The target was a DUF47 domain-containing protein from an Acidobacteriota bacterium.

Target sequence: MKEVEHKCDFLTHEIIQRLNRTFVTPLDREDIHALARSLDDVMDAIDASATLVRLYRLESVRFGARELARIITACTDQVRLALGGIEQRKGVATHAIEINRLENEADRTHQQAVSRLFDDERDPSVVMKWKEALDFLEDATDRCEDVANVLEGVMVKHG

Starting minibinder sequence: MLEILLEAARAIRRAAEFLYLEFGGDGDDDPTRPEVFDLSRRARVAVRAIRRIRRERRRARRRAR

Predicted complex (target, then binder):
Amino acid sequence: MKEVEHKCDFLTHEIIQRLNRTFVTPLDREDIHALARSLDDVMDAIDASATLVRLYRLESVRFGARELARIITACTDQVRLALGGIEQRKGVATHAIEINRLENEADRTHQQAVSRLFDDERDPSVVMKWKEALDFLEDATDRCEDVANVLEGVMVKHG
Amino acid sequence: MLEILLEAARAIRRAAEFLYLEFGGDGDDDPTRPEVFDLSRRARVAVRAIRRIRRERRRARRRAR
Repeated sequence: MKEVEHKCDFLTHEIIQRLNRTFVTPLDREDIHALARSLDDVMDAIDASATLVRLYRLESVRFGARELARIITACTDQVRLALGGIEQRKGVATHAIEINRLENEADRTHQQAVSRLFDDERDPSVVMKWKEALDFLEDATDRCEDVANVLEGVMVKHG
Repeated sequence: MLEILLEAARAIRRAAEFLYLEFGGDGDDDPTRPEVFDLSRRARVAVRAIRRIRRERRRARRRAR
């Protein structure tokens, strides 16, 4: 039962030290911390949405939640692609622009979803539950935009 | 470090994809609620990996004085 420990120990001590010493990267310590924090915020928003669906027993998808989830998936894919391109400075700005477009789409989708929620649902407790879920879904795209902003700042600082 | 961030981004993207499938899952009405639970678990793995990166950097700096 030692296979899992080999993965962590092998990567942590010597390889990281040698990579930091011999490889010039566009990411400094501040950049790594900012990226880690913004990625954590994206994950927190997605997790909050999933938790609320289960906690409130939201039984059927309503009011544009599926559309928001689609946009979140597209945003997080662009974040992955942008990070993948950062070493070679390839496509980062393009992916950041797409994230901003997707965030604007999510904002409009969220506004329409909330409007329909208030129009179509009469039970105040159902309205509150879905409103909170929709807010967390839209918040996830805002956090993706935060990642894009950090990446753009990295490209300007090291450009 | 960048590879760890990339793994986190992949896990986050996968978590978002599972959330999307959950919302569209009328035709995939699988009795396995574990898919939603597994989605949350994969997301938490990504968060732990990110937080591990931050903890390892702080320790390395203290050892370097």

Every structure and binding outcome described here was predicted by computation rather than measured.

The first mutant was M1W/I12T/L19V/Y20K. In the starting binder, M1 touched target I32, while on the first helix I12 lay against target L39, V42, M43 and T76, L19 against target A50, and Y20 against target R66, A69 and R70. This mutant was predicted to bind less tightly than the parent sequence, meaning the best design so far, and was discarded. It could not be placed reliably on the target. The smaller side chains at positions 12 and 19 may have lost hydrophobic packing, although no replacement was tested alone.

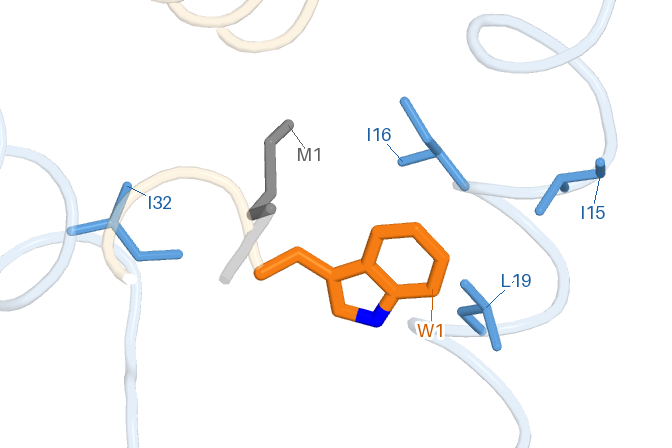
M1W near target I15, I16, L19 and I32, with the mutant overlaid on the parent pose, the old side chain gray, the new one orange and target residues blue. Each close-up shows one of several predicted models, with close polar atoms joined by dashes; some don't hold up in repeat predictions, and the text doesn't count them.

In R13Q/A16Y/E22Q/I50Q, the original R13 had formed a salt bridge with target D77, A16 had sat against target I72 and T73, and I50 against target L39 and D40; E22 had no stable partner. The replacements had essentially no effect on predicted binding and were not kept. The binder adopted a different pose, however, with Q13 against target V4, K7 and C8, and Y16 hydrogen-bonded to target T12 and the backbone of D40. The similar outcome therefore did not show that tyrosine fitted the original site.

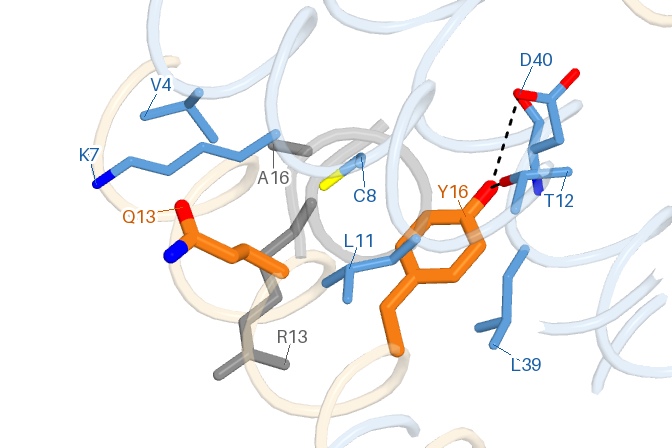
A16Y and R13Q near target V4, K7, C8, T12 and D40, with the old binder overlaid on the new pose.

L5Y/A9F/I12L/A16I altered the contact face of the first helix, where L5 met target L35, A36 and L39, A9 met target R80, and I12 and A16 covered the target surface around M43 and T73. The mutant was expected to bind less tightly than the parent sequence. No dependable pose emerged, perhaps because the enlarged side chains crowded a closely fitting helix.

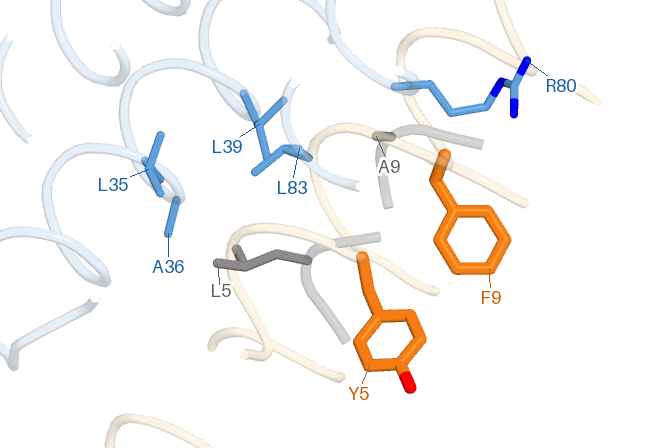
L5Y and A9F, overlaid on the parent pose, near target L35, A36, L39, R80 and L83.

L2M/A43V/E56Q involved both helices. Binder L2 had touched target L27, I86 and E87, binder A43 had touched target M43, and E56 had no lasting contact. This mutant was predicted to bind more tightly and became the parent sequence. In a shifted pose, M2 retained the leucine's partners and also reached target L83, while V43 remained on target M43. The flexible methionine and larger valine plausibly improved nonpolar packing, but their contributions could not be separated.

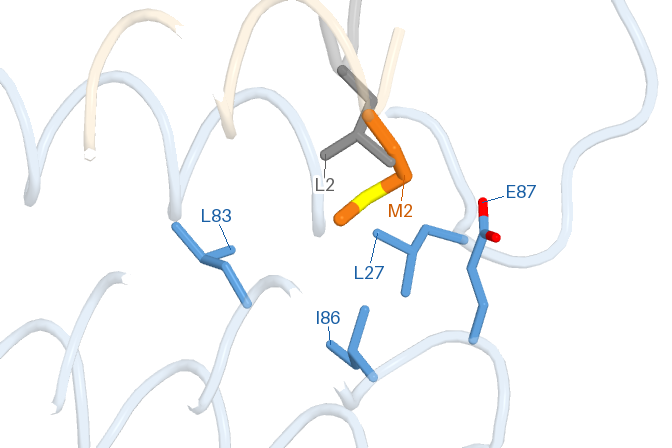
L2M beside target L27, L83, I86 and E87.

The next mutant was A16R/P34Q/R52Q/R57K. Binder A16 had rested on target I72 and T73, and R57 near the like-charged target R29, whereas P34 and R52 lacked steady contacts. The combination greatly weakened predicted binding and left the pose unresolved. A long, charged arginine in the space of an alanine was the likeliest cause.

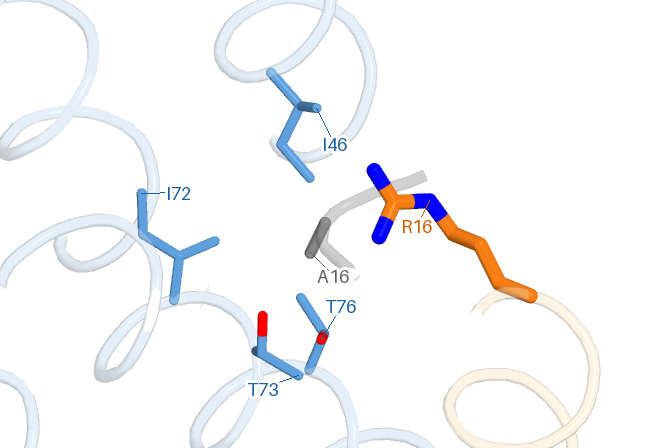
A16R, overlaid on the parent pose, among target I46, I72, T73 and T76.

I12K/R61M replaced the isoleucine seated on target L39, V42, M43 and T76, along with an arginine that had no regular partner. The mutant was expected to bind far less tightly than the parent sequence. Its contacts could not be assigned, but burying a lysine charge in this mostly hydrophobic patch was probably costly.

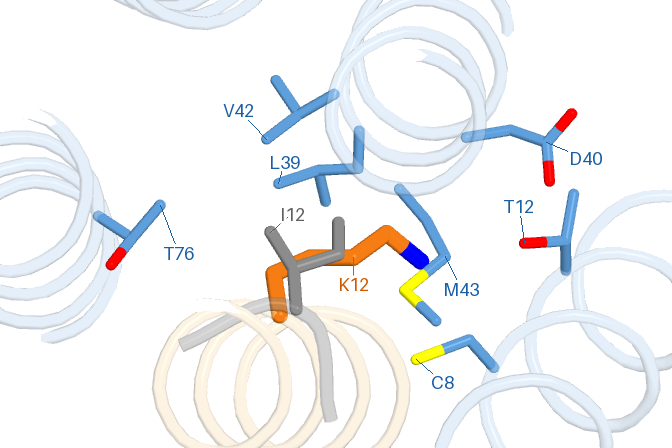
I12K with target L39, D40, V42, M43 and T76.

In Y20H/F37L/I53V/R58K, Y20 had lain along target R66, A69 and R70, hydrogen-bonding to R66, and R58 had formed a salt bridge with target E30. Binder F37 and I53 had no persistent contacts. This mutant was predicted to bind much less tightly than the parent sequence. Disruption of either polar interaction could have contributed, but without a trustworthy pose the cause remained open.

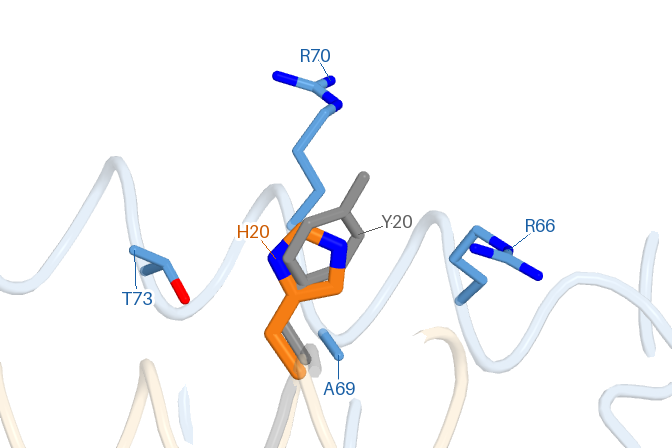
Y20H beside target R66, A69, R70 and T73.

L5I/E17Y changed the leucine facing target L35, A36 and L39 and a glutamate that only grazed target T73. The pair weakened predicted binding, and no clear arrangement was found. Isoleucine branches closer to the backbone than leucine and may have fitted this patch poorly, although the new tyrosine could also have been responsible.

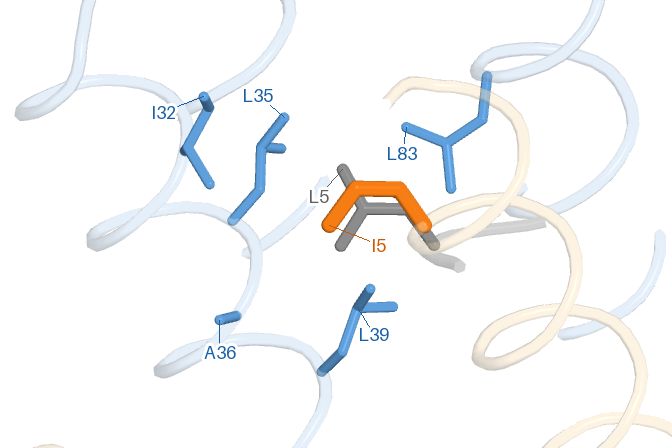
L5I among target I32, L35, A36, L39 and L83.

R13D/E17Q/Y20E/V47L made the first helix more acidic and enlarged a side chain on the second. Binder R13 had paired with target D77 but also lay near the positive target R80. E17 had brushed target T73, Y20 had hydrogen-bonded to target R66, and V47 had touched target A36 and D40. The mutant was expected to bind more tightly and became the parent sequence.

The pose shifted, and D13 formed a salt bridge with target R80 and hydrogen bonds to target T76 and the D77 backbone. E20 hydrogen-bonded to target T73, which Q17 scarcely reached, and L47 added target L39. The unchanged A16 gained target T76, and L19 gained target I46 and S49. Pairing with target R80 may have outweighed the new repulsion between binder D13 and target D77, but the gain belonged to the replacements as a group.

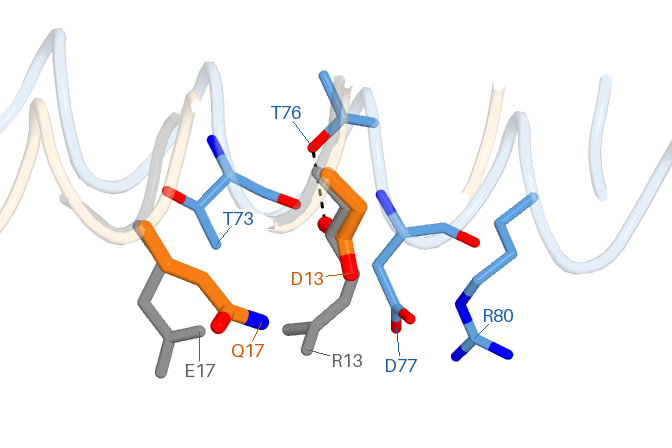
R13D and E17Q with target T73, T76, D77 and R80.

R33L/S40P/L47I was confined to the second helix. R33 had touched target R54, S40 had touched target M43 and hydrogen-bonded to target D47, and L47 had covered target A36, L39 and D40. This mutant was predicted to bind far less tightly than the parent sequence. It had no reliable pose; proline, which lacks the backbone hydrogen needed for helical bonding, may have distorted the helix.

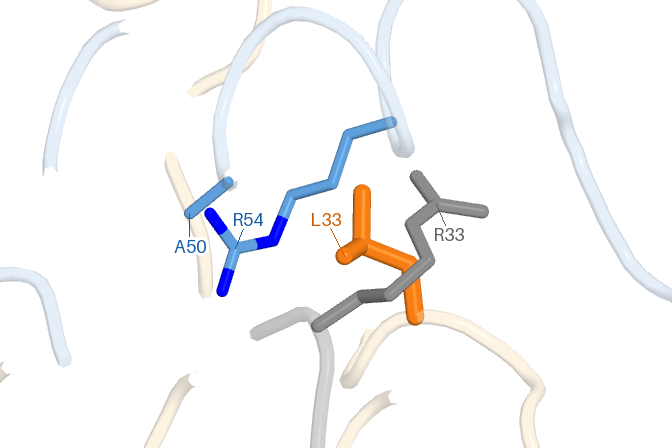
R33L near target A50 and R54.

I12F/R33Q exchanged the isoleucine on target L39, V42, M43 and T76 and the arginine beside target R54. It sharply weakened predicted binding, leaving the new contacts uncertain. Phenylalanine preserved hydrophobicity, so the result suggested that shape also mattered at position 12, though an effect of R33Q was not excluded.

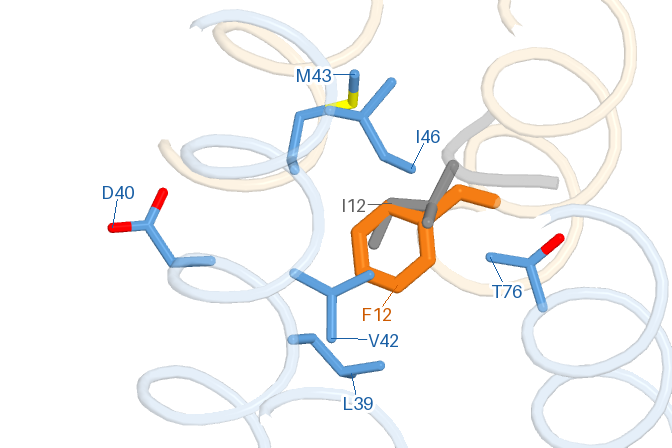
I12F among target L39, V42, M43, I46 and T76.

In L5A/A15L/S40H, L5 had contacted target L35, A36 and L39, A15 had contacted target M43, and S40 had met target M43 and D47. The mutant was expected to bind much less tightly than the parent sequence. No convincing complex was obtained. Alanine may have left a gap at position 5, while leucine and histidine may have crowded target M43.

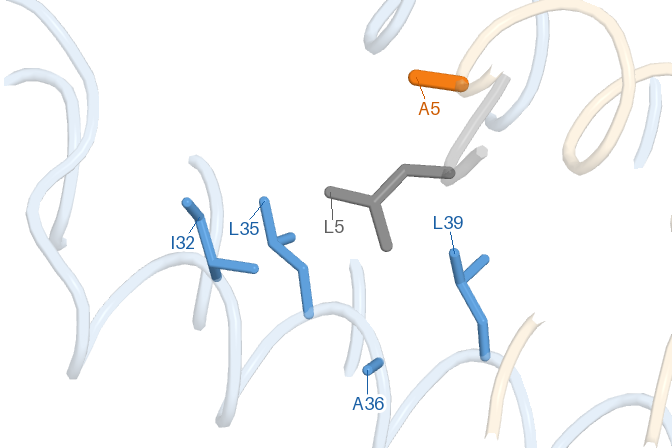
L5A, overlaid on the parent pose, near target I32, L35, A36 and L39.

L19I/G25T/F37W/I50V followed. Binder L19 had nestled among target I46, S49, A50 and L137, and I50 against target A36, while loop residue G25 and helical F37 had skimmed target R66 and D47, respectively. This mutant was predicted to bind far less tightly than the parent sequence, and its placement was uncertain. Altered branching at position 19 and loss of a flexible loop glycine were both plausible explanations.

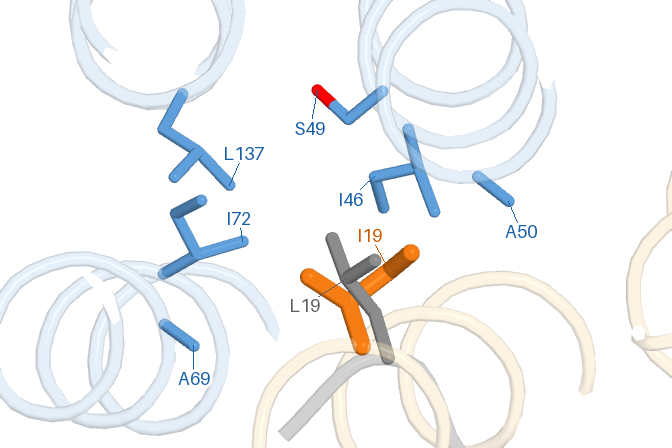
L19I, overlaid on the parent pose, among target I46, S49, A50 and L137.

I12E/F23Y/R58Q affected I12, on the target patch around L39 and M43, and F23, which lay among target V53, A65, R66, W130 and L137. Binder R58 no longer had a steady partner. The replacements greatly weakened predicted binding and gave no dependable pose. Both the carboxylate and the hydroxyl would probably have had to shed water to enter largely nonpolar sites.

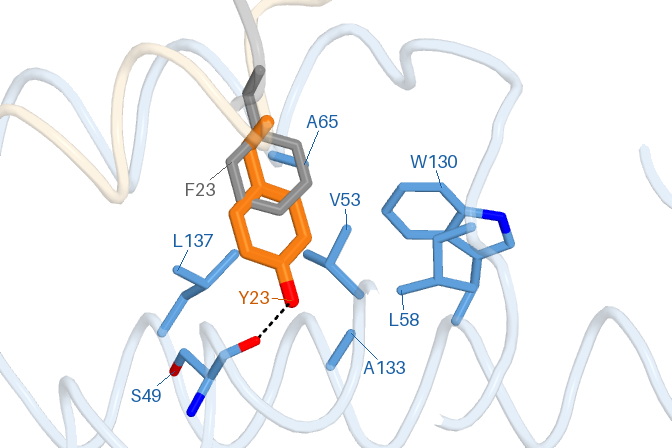
F23Y among target V53, A65, W130 and L137.

A16K/Q17K placed lysines where A16 had fitted against target I72, T73 and T76 and Q17 had lightly touched target T73. The mutant was expected to bind far less tightly than the parent sequence. Its contacts were unresolved. Every mutant with a larger residue at position 16 had lost or changed the pose, which pointed to limited room there.

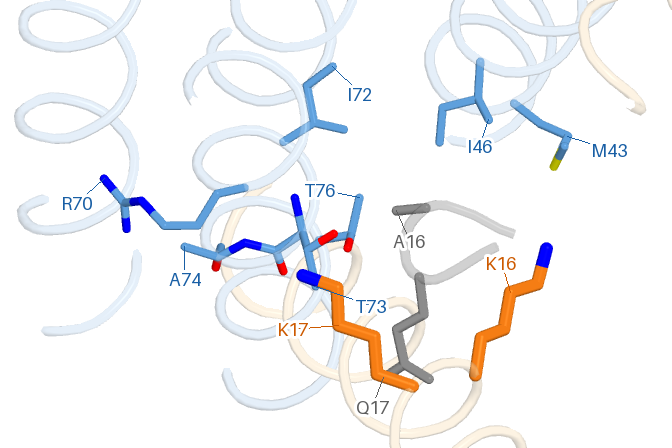
A16K and Q17K, overlaid on the parent pose, near target R70, I72, T73 and T76.

R33Y/S40A replaced the arginine against target R54 and the serine that touched target M43 and hydrogen-bonded to target D47. This mutant was predicted to bind far more tightly than the parent sequence and was retained. Y33 spread across target A50, V53 and R54, A40 stayed against target M43 and D47 without the hydrogen bond, and binder F37 gained contact with target R54. Removing the positive charge at position 33 had not rescued the leucine or glutamine mutants, although both carried other potentially damaging replacements. The broad aromatic ring and alanine's preference for helices may each have helped.

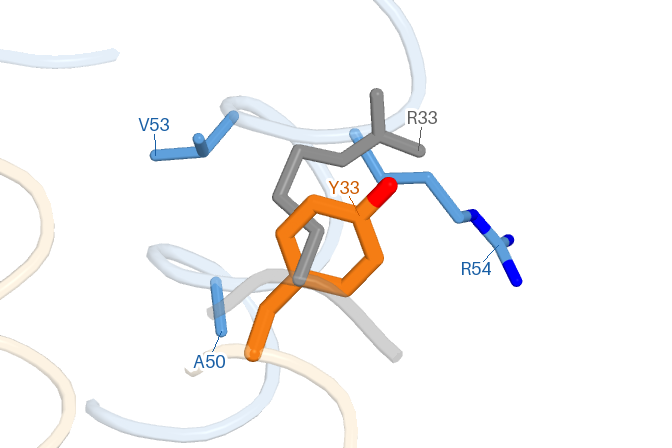
R33Y against target A50, V53 and R54.

This mutant was the best design overall and was predicted to bind far more tightly than the starting binder. It carried L2M/R13D/E17Q/Y20E/R33Y/S40A/A43V/V47L/E56Q.

Final sequence: MMEILLEAARAIDRAAQFLELEFGGDGDDDPTYPEVFDLARRVRVALRAIRRIRRQRRRARRRAR

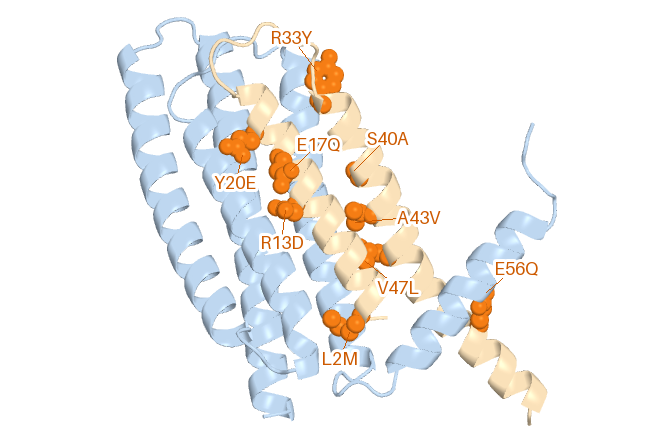
The final complex, with the target pale blue, the binder pale orange and side chains that differ from the start as orange spheres.

Because replacements always came in groups, the preferences at individual positions remained inferences. The predictions favored a closely fitted hydrophobic face on the binder's first helix: M2 by target L27 and I86, L5 by target L35 and L39, I12 by target V42 and M43, L19 by target I46 and A50, and F23 by target V53, W130 and L137. A small alanine suited position 16, against target I72 and T73. Alongside this face, they favored acidic hydrogen-bond acceptors, with D13 engaging target T76 and R80 and E20 engaging target T73. On the second helix, they favored an aromatic residue at 33 against target V53 and R54, alanine at 40 and valine at 43 over target M43, and leucine at 47 by target A36.

The predictions disfavored mutants that put charge or a different shape at binder position 12, bulk at 16, or proline or histidine at 40, as well as those that reshaped L5 or L19 or added a hydroxyl to F23.